Researcher: A lysine on one strand of this site is surrounded by acidic and aromatic side chains from an antibody Fv. It belongs to our target, small ribosomal subunit protein uS8 from Ureaplasma parvum serovar 3.

The target sequence is: MYLDPIAELITKINNGRKAHKAEVSFATSKLKTAILELLVKEGYIKSYDIRPTENNKSETVVKLKYKNQTTSSINGFKQISKPGLRIYSTHLNLPKVLNGLGIAIITTSKGVMSDKQARKENVGGEVIAYVW

The starting Fv, numbered sequentially along each chain, is: VH: QVQLVQSGAEVKKPGASVKVSCKASGYSFTNNYMHWVRQAPGQGLEWMGRIYPKNGKTKYAPRLQDRVTMTRDTSTSTVYMELSSLRSEDTAVYYCARAVFGVIDYWGQGTTVTVSS VL: DVVMTQSPLSLPVTLGQPASISCKSSQSLVASDGFNELNWFQQRPGQSPRRLIYWNEYRSSGVPDRFSGSGSGTDFTLKISRVEAEDVGVYYCMQDQHDPYTFGQGTRLEIK

A model of the two together, with the target as the first chain:
């Protein structure tokens, strides 16, 4: 079990895409699922499925997305907020990610959303990660 | 446009204290860490610590933690660094530096502090 | 504390020629997400430091593409593909993976 579930999700996706894997898997959680929904919506991953495992637990399997045989749809996935260094932003002060080509993933009072959506909905929150 | 404007140069005697201010504008003051870094004449850079302006939490370099205090005033978007029990070796340019997403990216103009007997 | 060691400490370069600065850390700078927490700063004479590179390989806005970072783990390199007169100054690597943050000693780049 990872001490930081978000670091687990990011690390496994990063390792999987760099190794050109079709899928990666990790333990299911509500926050991970919300992040994956955003990644599917924004076109960074193909899909995900949740499967039951032993002891009434669940496993999430993520199908990675590639533009061609070797080029991942994710160019980078960086954790921003971590236990020793929490990062927050308001919707008015969310900086653009890498020349505006990616998104910041933000936990808000209205759910997990991109920086673009957070600006549209006039909410701020904790910046979990950047993806591009 | 981001600006970090620091207070003016100071001349102090050994054993005194100095308090340097750094006024921020052009970004979310409370949501971004502010760091202090110093540079002795002709020398490299030394990280002194950081403050999170939203709640005032600090982390200091162990070498300085007994003598440095960082505070902020959210109503004026200003951070302060106070160094006590000054020694001649504390003669340096003192910089505030903003971090965005945990990474230092923008530096103030620097404040020269001279400690001489 | 993580010790950051730069080489060379003095780097005279002919205009238009490449330059390369090494930075080695006493501990790994790899974060849990696989990124290297290594930064490069430039300090021109009489000025404040300016960030060139963050996360080892990402250029700050407004930094020319002749600047690039490479390496991983404990060994890092800043490259300038063609040195220009405006590149004169001192270059520092800095790690922000471990508290306290620590800098290399600096590399003075000069035009010969």
């Amino acid at each position: 079990m990872y001490l930081d579930p978000i670091a687990e999700l990011i690390t496994k996706i990063n390792n999987g895409r760099k190794a050109h894997k079709a899928e990666v898997s990790f333990a299911t959680s509500k926050l991970k699922t919300a992040i994956l929904e955003l990644l599917v919506k924004e076109g960074y991953i193909k899909s995900y499925d949740i499967r039951p495992t032993e002891n009434n637990k669940s496993e999430t399997v993520v199908k990675l997305k590639y533009k061609n045989q070797t080029t991942s749809s994710i160019n980078g996935f960086k954790q921003i907020s971590k236990p020793g260094l929490r990062i927050y932003s308001t919707h008015l002060n969310l900086p653009k990610v890498l020349n505006g080509l990616g998104i910041a993933i933000i936990t808000t009072s209205k759910g997990v959303m991109s920086d673009k959506q957070a600006r549209k909905e006039n909410v701020g929150g904790e910046v979990i990660a950047y993806v591009w | 446009q981001v600006q970090l404007v620091q207070s003016g140069a100071e001349v102090k005697k050994p054993g005194a204290s100095v308090k340097v201010s750094c006024k921020a504008s052009g970004y979310s003051f409370t949501n971004n860490y502010m760091h202090w870094v110093r540079q002795a004449p002709g020398q490299g850079l030394e990280w002194m610590g950081r403050i999170y302006p939203k709640n005032g939490k600090t982390k200091y370099a162990p070498r300085l933690q007994d003598r440095v205090t960082m505070t902020r005033d959210t109503s004026t978007s200003t951070v302060y660094m106070e160094l006590s029990s000054l020694r001649s070796e504390d003669t340096a340019v003192y910089y505030c530096a903003r971090a965005v997403f945990g990474v230092i990216d923008y530096w103030g103009q620097g404040t020269t502090v001279t400690v001489s007997s | 504390d993580v010790v950051m060691t730069q080489s060379p400490l003095s780097l005279p370069v002919t205009l238009g020629q490449p330059a390369s600065i090494s930075c080695k850390s006493s501990q790994s700078l790899v974060a849990s997400d696989g990124f290297n927490e290594l930064n490069w700063f430039q300090q021109r004479p009489g000025q404040s430091p300016r960030r060139l590179i963050y996360w080892n390989e990402y250029r700050s806005s407004g930094v020319p593409d002749r600047f690039s970072g490479s390496g991983s783990g404990t060994d890092f390199t800043l490259k300038i593909s063609r040195v220009e007169a405006e590149d004169v100054g001192v270059y520092y690597c800095m790690q922000d993976q471990h508290d306290p943050y620590t800098f290399g000693q600096g590399t003075r780049l000069e035009i010969k």

How do they meet?

Modeller: Every structure and binding effect we discuss is computed, not measured. That lysine, target Lys78, forms salt bridges with light Asp33 and Glu37 and lies against light Phe35 and Trp55. The heavy chain covers a neighbouring patch that includes target Ile80, Leu85 and Pro95.

Researcher: What happens with heavy Phe101Ile in CDR-H3 and light Asp33Trp in CDR-L1?

Modeller: The pair is predicted to weaken binding greatly. Heavy Phe101 rests against target Ile80, Pro95, Val127 and Tyr130, while light Asp33 supplements its salt bridge with hydrogen bonds to target Asn14 and Gln79. The candidate cannot be placed reliably. Losing the charge may matter, but either mutation could be responsible.

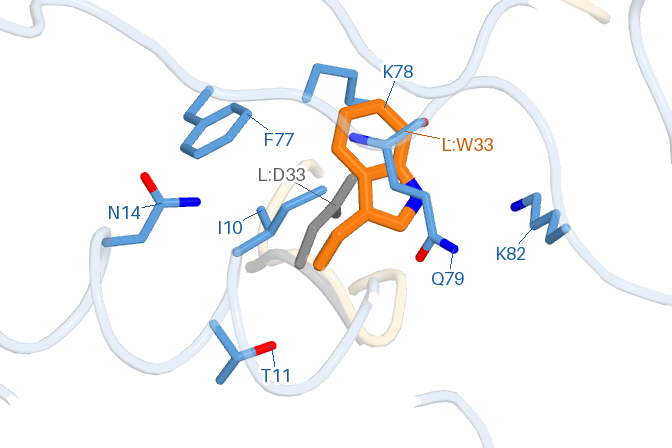
Light Asp33Trp is overlaid on the earlier pose near target Asn14, Lys78 and Gln79, with the old side chain gray, the new one orange and target residues blue. Only one of the repeated predictions is pictured each time, with dashes for its possible hydrogen bonds; the text follows the consensus of the predictions, so the two can differ.

Researcher: And heavy Lys54Gln, in CDR-H2?

Modeller: The predicted effect is positive, and this becomes the working design. Neither side chain touches the target consistently. Elsewhere, light Asp33 gains contact with target Ile10, while heavy Asn31 loses target Tyr88 and light Trp55 loses target Ile80. These shifts do not clearly explain the gain.

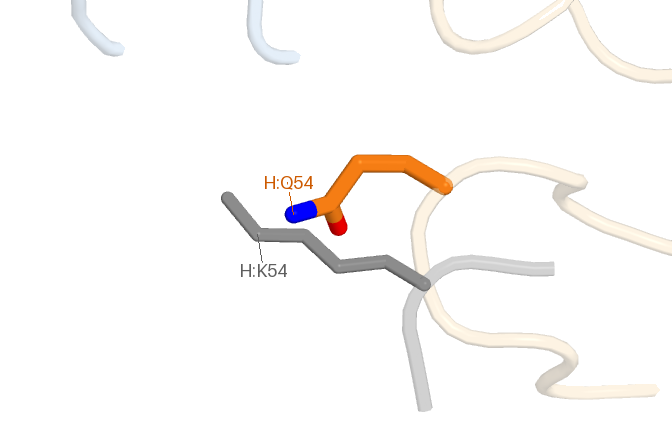
Heavy Lys54Gln is shown with no target residue close enough to draw.

Researcher: How about heavy Arg50Gln, also in CDR-H2, with light Asp33Tyr?

Modeller: That candidate underperforms badly in silico, with no dependable pose. Heavy Arg50 normally leans on target Leu85, and tyrosine cannot reproduce the salt bridge from light Asp33 to target Lys78. Either change could contribute.

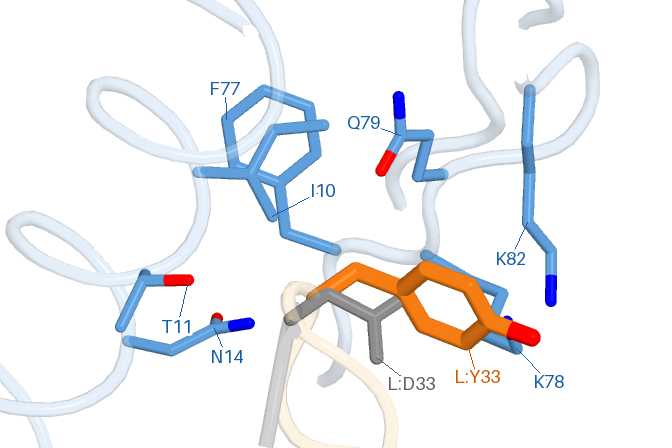
Light Asp33Tyr is laid onto the earlier pose beside target Ile10, Lys78 and Gln79.

Researcher: What does heavy Tyr33Ile do in CDR-H1?

Modeller: It is predicted to be severely damaging. The tyrosine lies against target Leu85 and hydrogen-bonds to the backbone of target Arg86. Isoleucine's placement is uncertain, but it is shorter and has no hydroxyl, so it probably cannot fill the same role.

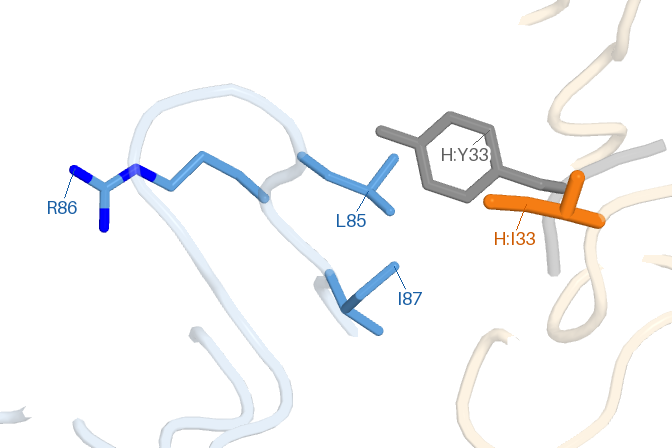
Heavy Tyr33Ile appears beside target Leu85, Arg86 and Ile87.

Researcher: What about heavy Gly102Asn in CDR-H3 with light Ser32Gly in CDR-L1?

Modeller: Together they are predicted to strengthen binding, and both are kept. Heavy Gly102 only grazes target Leu85 and Ile87. Asparagine settles against both and hydrogen-bonds to the backbone of target Ile80 and Leu85. Light position 32 keeps its bond to target Thr11, which uses the binder's backbone and needs no side chain. The new amide contacts are a plausible cause, though neither mutation is isolated.

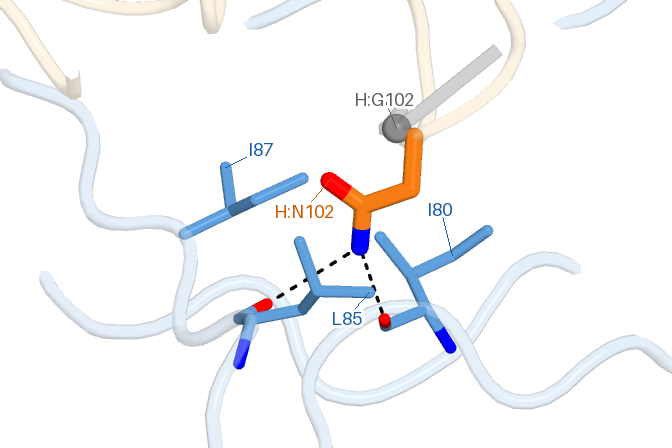
Heavy Gly102Asn is shown among target Ile80, Leu85 and Ile87.

Researcher: How does heavy Arg50Lys fare?

Modeller: It is predicted to diminish binding sharply. In the working design, the arginine touches target Leu85 and hydrogen-bonds to the backbone of target Gly84. With lysine, no convincing pose emerges. Positive charge alone seems insufficient, perhaps because the site needs the reach and flat shape of arginine's guanidinium group.

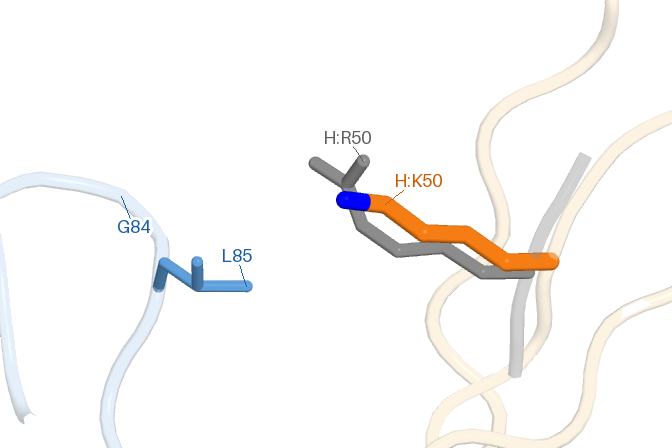
Heavy Arg50Lys appears next to target Gly84 and Leu85.

Researcher: And heavy Tyr52Trp, in CDR-H2?

Modeller: The predicted effect is strongly negative. Tyrosine sits against target Ile87 and hydrogen-bonds to the backbone of target Tyr88. Tryptophan leaves the pose unresolved. Its larger ring carries a hydrogen-bond donor in a different place, which may spoil that fit.

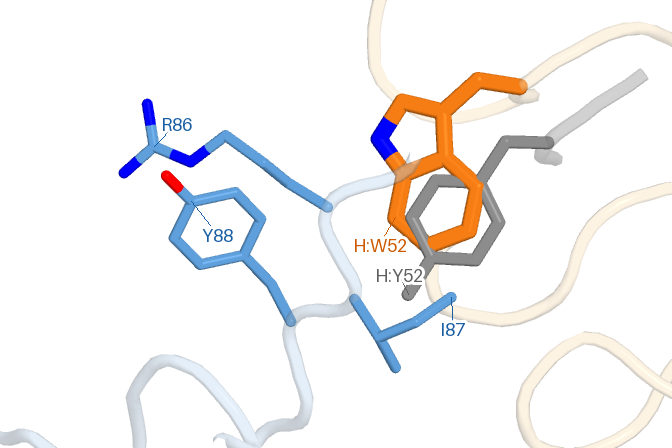
Heavy Tyr52Trp is drawn with target Arg86, Ile87 and Tyr88.

Researcher: Suppose heavy Ser28Lys, in CDR-H1, comes with heavy Arg50Gln?

Modeller: Binding is predicted to weaken greatly. Serine fits against target Asn93, whereas lysine only skims target Thr90 and Asn93. Heavy Gln50 loses the bond to target Gly84 and hardly reaches target Leu85, and heavy Asn102 loses its bond to that leucine's backbone. This fits a need for arginine, although the lysine may also contribute.

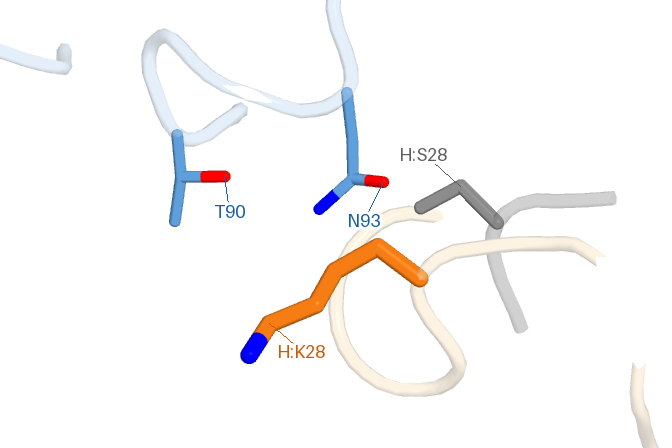
Heavy Ser28Lys is shown near target Thr90 and Asn93.

Researcher: What of heavy Arg50Lys with light Phe35Arg in CDR-L1?

Modeller: This underperforms by a wide margin in silico and has no reliable pose. Light Phe35 normally nestles among target Phe77, Lys78 and Trp132, where a positive charge might be unwelcome. However, heavy Arg50Lys is already predicted to be very damaging alone, so the light mutation's share is unclear.

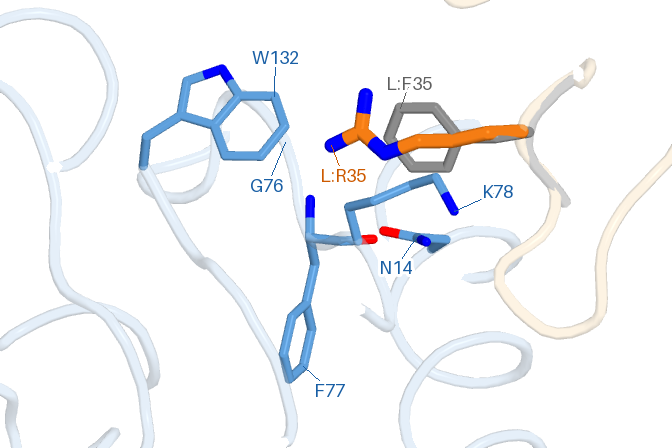
Light Phe35Arg is overlaid on the earlier pose near target Phe77, Lys78 and Trp132.

Researcher: How do heavy Val100His and Phe101Leu do in CDR-H3?

Modeller: They are predicted to boost binding, and both join the working design. Valine has no stable contact, while histidine brushes target Asn93 and Pro95. Leucine preserves phenylalanine's packing with target Ile80, Pro95 and Tyr130, so this hydrophobic patch apparently does not require a ring. Heavy Tyr33 loses its bond to target Arg86, and the contacts do not settle which mutation helps.

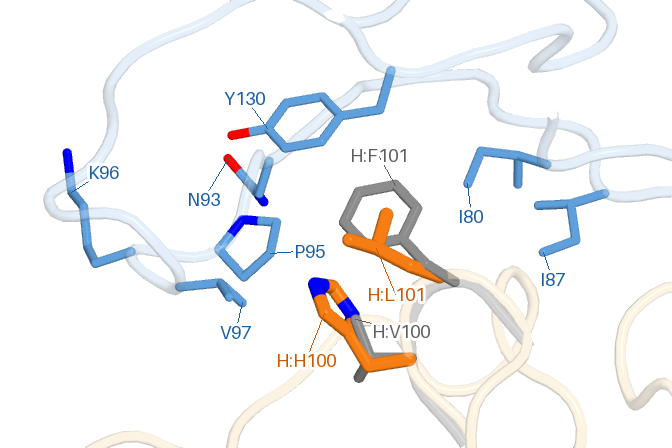
Heavy Val100His and Phe101Leu appear with target Ile80, Asn93, Pro95 and Tyr130.

Researcher: And heavy Asn32Asp, in CDR-H1?

Modeller: It outperforms the working design in silico and is carried forward. Neither residue makes lasting contact with the target, but heavy Gln54 now hydrogen-bonds to the backbone of target Tyr88. The benefit may be indirect, through loop positioning or overall charge.

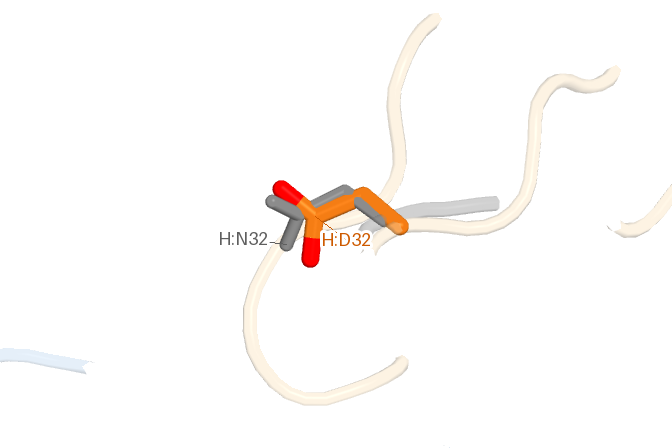
Heavy Asn32Asp is shown with no target residue within drawing distance.

Researcher: What follows from light Glu37Trp in CDR-L1 and light Trp55Gln in CDR-L2?

Modeller: The predicted effect is very negative, and the new contacts cannot be assigned. The mutations remove both a carboxylate that pairs with target Lys78 and Lys82 and a ring that lies against target Lys78 and Trp132. Lysine offers a charged tip and a hydrocarbon stem, so either loss could matter.

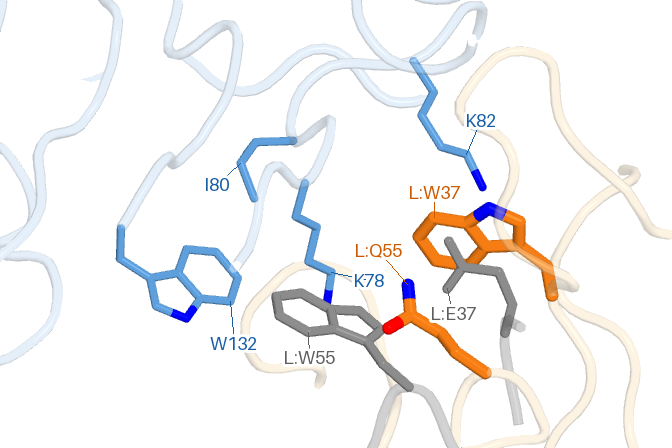
Light Glu37Trp and Trp55Gln are drawn with target Lys78, Lys82 and Trp132.

Researcher: How about heavy Tyr33Ser with heavy Asn102Val?

Modeller: That combination is predicted to diminish binding severely, leaving no trustworthy pose. Serine is probably too small to cover target Leu85 and Ile87 as tyrosine does. Valine's side chain cannot make asparagine's hydrogen bonds to target Ile80 and Leu85. Their separate costs are unknown.

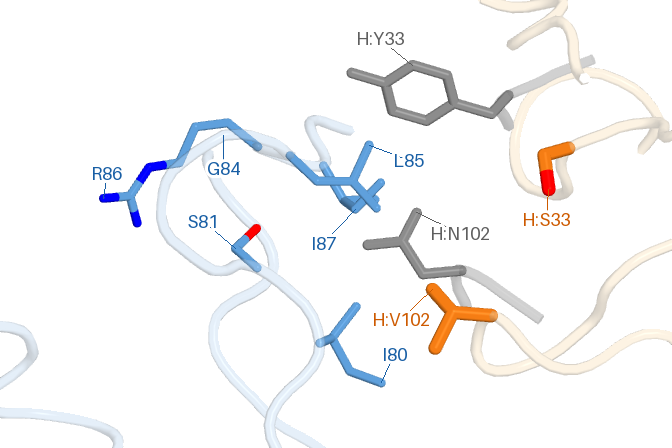
Heavy Tyr33Ser and Asn102Val appear near target Ile80, Leu85 and Ile87.

Researcher: What does heavy Gln54Ile do?

Modeller: It is predicted to weaken binding. The hydrogen bond to the backbone of target Tyr88 gives way to a glancing touch. Heavy Tyr33 regains its bond to target Arg86 and heavy Asn102 regains contact with target Ile87, apparently without compensating. Given the earlier lysine comparison, a neutral polar side chain seems to suit this position.

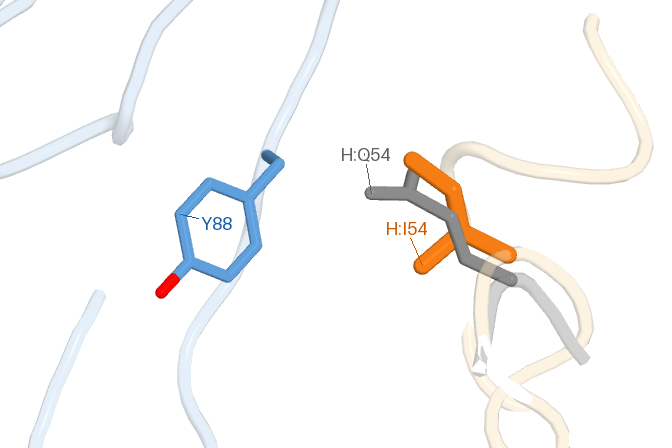
Heavy Gln54Ile is shown beside target Tyr88.

Researcher: And heavy Asn31Ser, in CDR-H1?

Modeller: It is predicted to be tolerated, with essentially no change, so the working design keeps asparagine. Contact with target Ser89 is exchanged for a hydrogen bond to the backbone of target Tyr88, while heavy Gln54 loses its own bond there. The gain and losses may cancel.

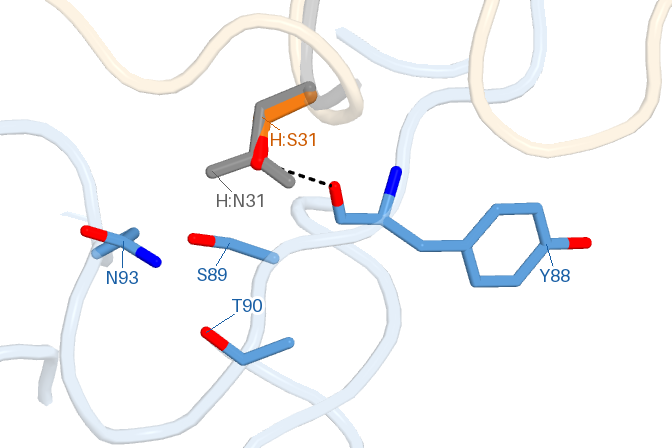
Heavy Asn31Ser is drawn with target Tyr88, Ser89, Thr90 and Asn93.

Researcher: How does heavy Asn102Leu compare?

Modeller: It underperforms in silico. Leucine rests against target Lys82, Leu85 and Ile87 but forfeits asparagine's bonds to the target backbone. Heavy Tyr33 and Tyr52 lose contact with target Ile87, and heavy Arg50 loses its bond to target Gly84, although heavy Tyr33 recovers its bond to target Arg86. Hydrophobic bulk seems a poor substitute for the amide.

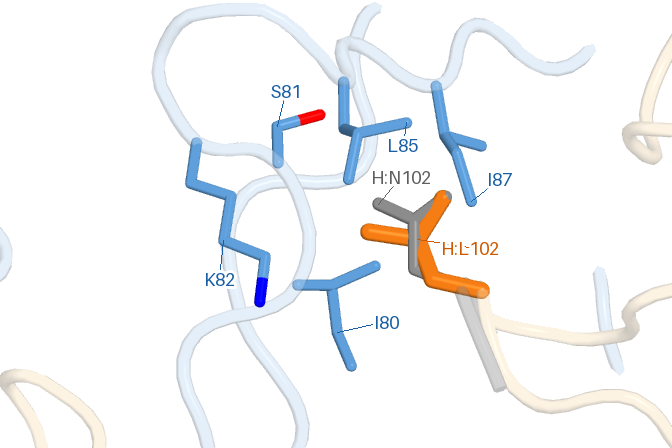
Heavy Asn102Leu appears among target Ile80, Lys82, Leu85 and Ile87.

Researcher: What about heavy Asn102Tyr with light Trp55Tyr?

Modeller: The pair is predicted to be highly damaging, and its pose is uncertain. Heavy Tyr102 may crowd the space where asparagine bonds to target Ile80 and Leu85, while light Tyr55 offers less ring surface than tryptophan to target Lys78 and Trp132. Neither explanation is tested separately.

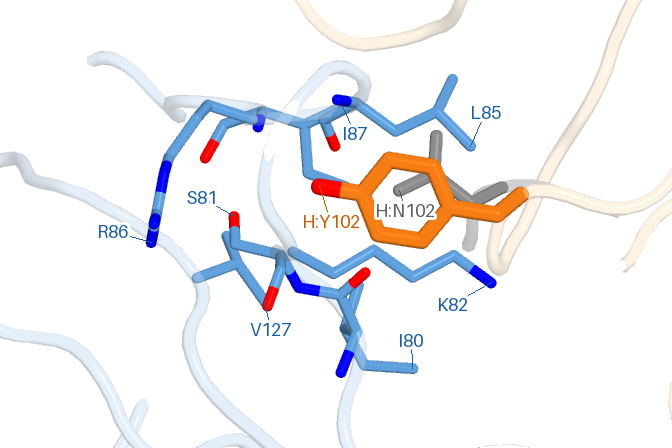
Heavy Asn102Tyr is laid onto the earlier pose near target Ile80, Leu85 and Ile87.

Researcher: Which design comes out best overall?

Modeller: The one carrying heavy Asn32Asp, Lys54Gln, Val100His, Phe101Leu and Gly102Asn, plus light Ser32Gly. It far outperforms the start in silico, and its interface is predicted with confidence.

Its sequence is: VH: QVQLVQSGAEVKKPGASVKVSCKASGYSFTNDYMHWVRQAPGQGLEWMGRIYPQNGKTKYAPRLQDRVTMTRDTSTSTVYMELSSLRSEDTAVYYCARAHLNVIDYWGQGTTVTVSS VL: DVVMTQSPLSLPVTLGQPASISCKSSQSLVAGDGFNELNWFQQRPGQSPRRLIYWNEYRSSGVPDRFSGSGSGTDFTLKISRVEAEDVGVYYCMQDQHDPYTFGQGTRLEIK

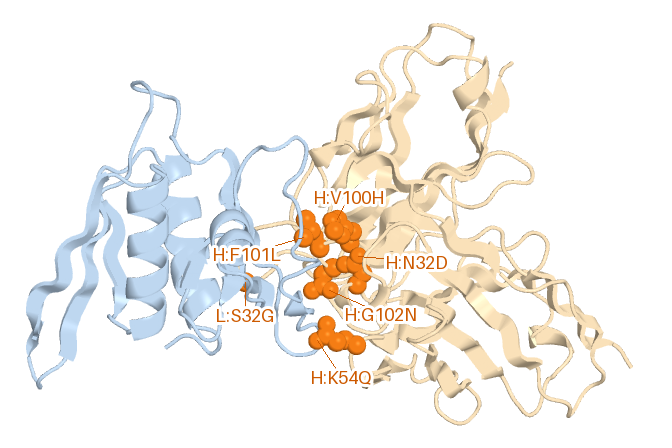
The whole final complex shows the target in pale blue and the binder in pale orange, with side chains that differ from the start as orange spheres.

Researcher: So what does this target want from a binder?

Modeller: On the heavy chain, the predictions favor side chains that hydrogen-bond to the target's backbone: Arg50 to target Gly84, Asn102 to target Ile80 and Leu85, and Tyr52 and Gln54 to target Tyr88. Hydrophobic contact accompanies these bonds, with heavy Tyr33 over target Leu85 and Ile87, and heavy Leu101 against target Ile80 and Pro95. Heavy position 32 prefers aspartate to asparagine, while heavy position 31 accepts asparagine or serine.

On the light chain, they favor keeping acidic Asp33 and Glu37 at target Lys78, with the glutamate also reaching target Lys82, and aromatic Phe35 and Trp55 against target Trp132. That advice is less certain, because these positions change only in paired mutations.

The predictions argue against replacing heavy Arg50, even with lysine, shrinking heavy Tyr33, enlarging heavy Tyr52, or trading the amides at heavy positions 54 and 102 for hydrophobic side chains.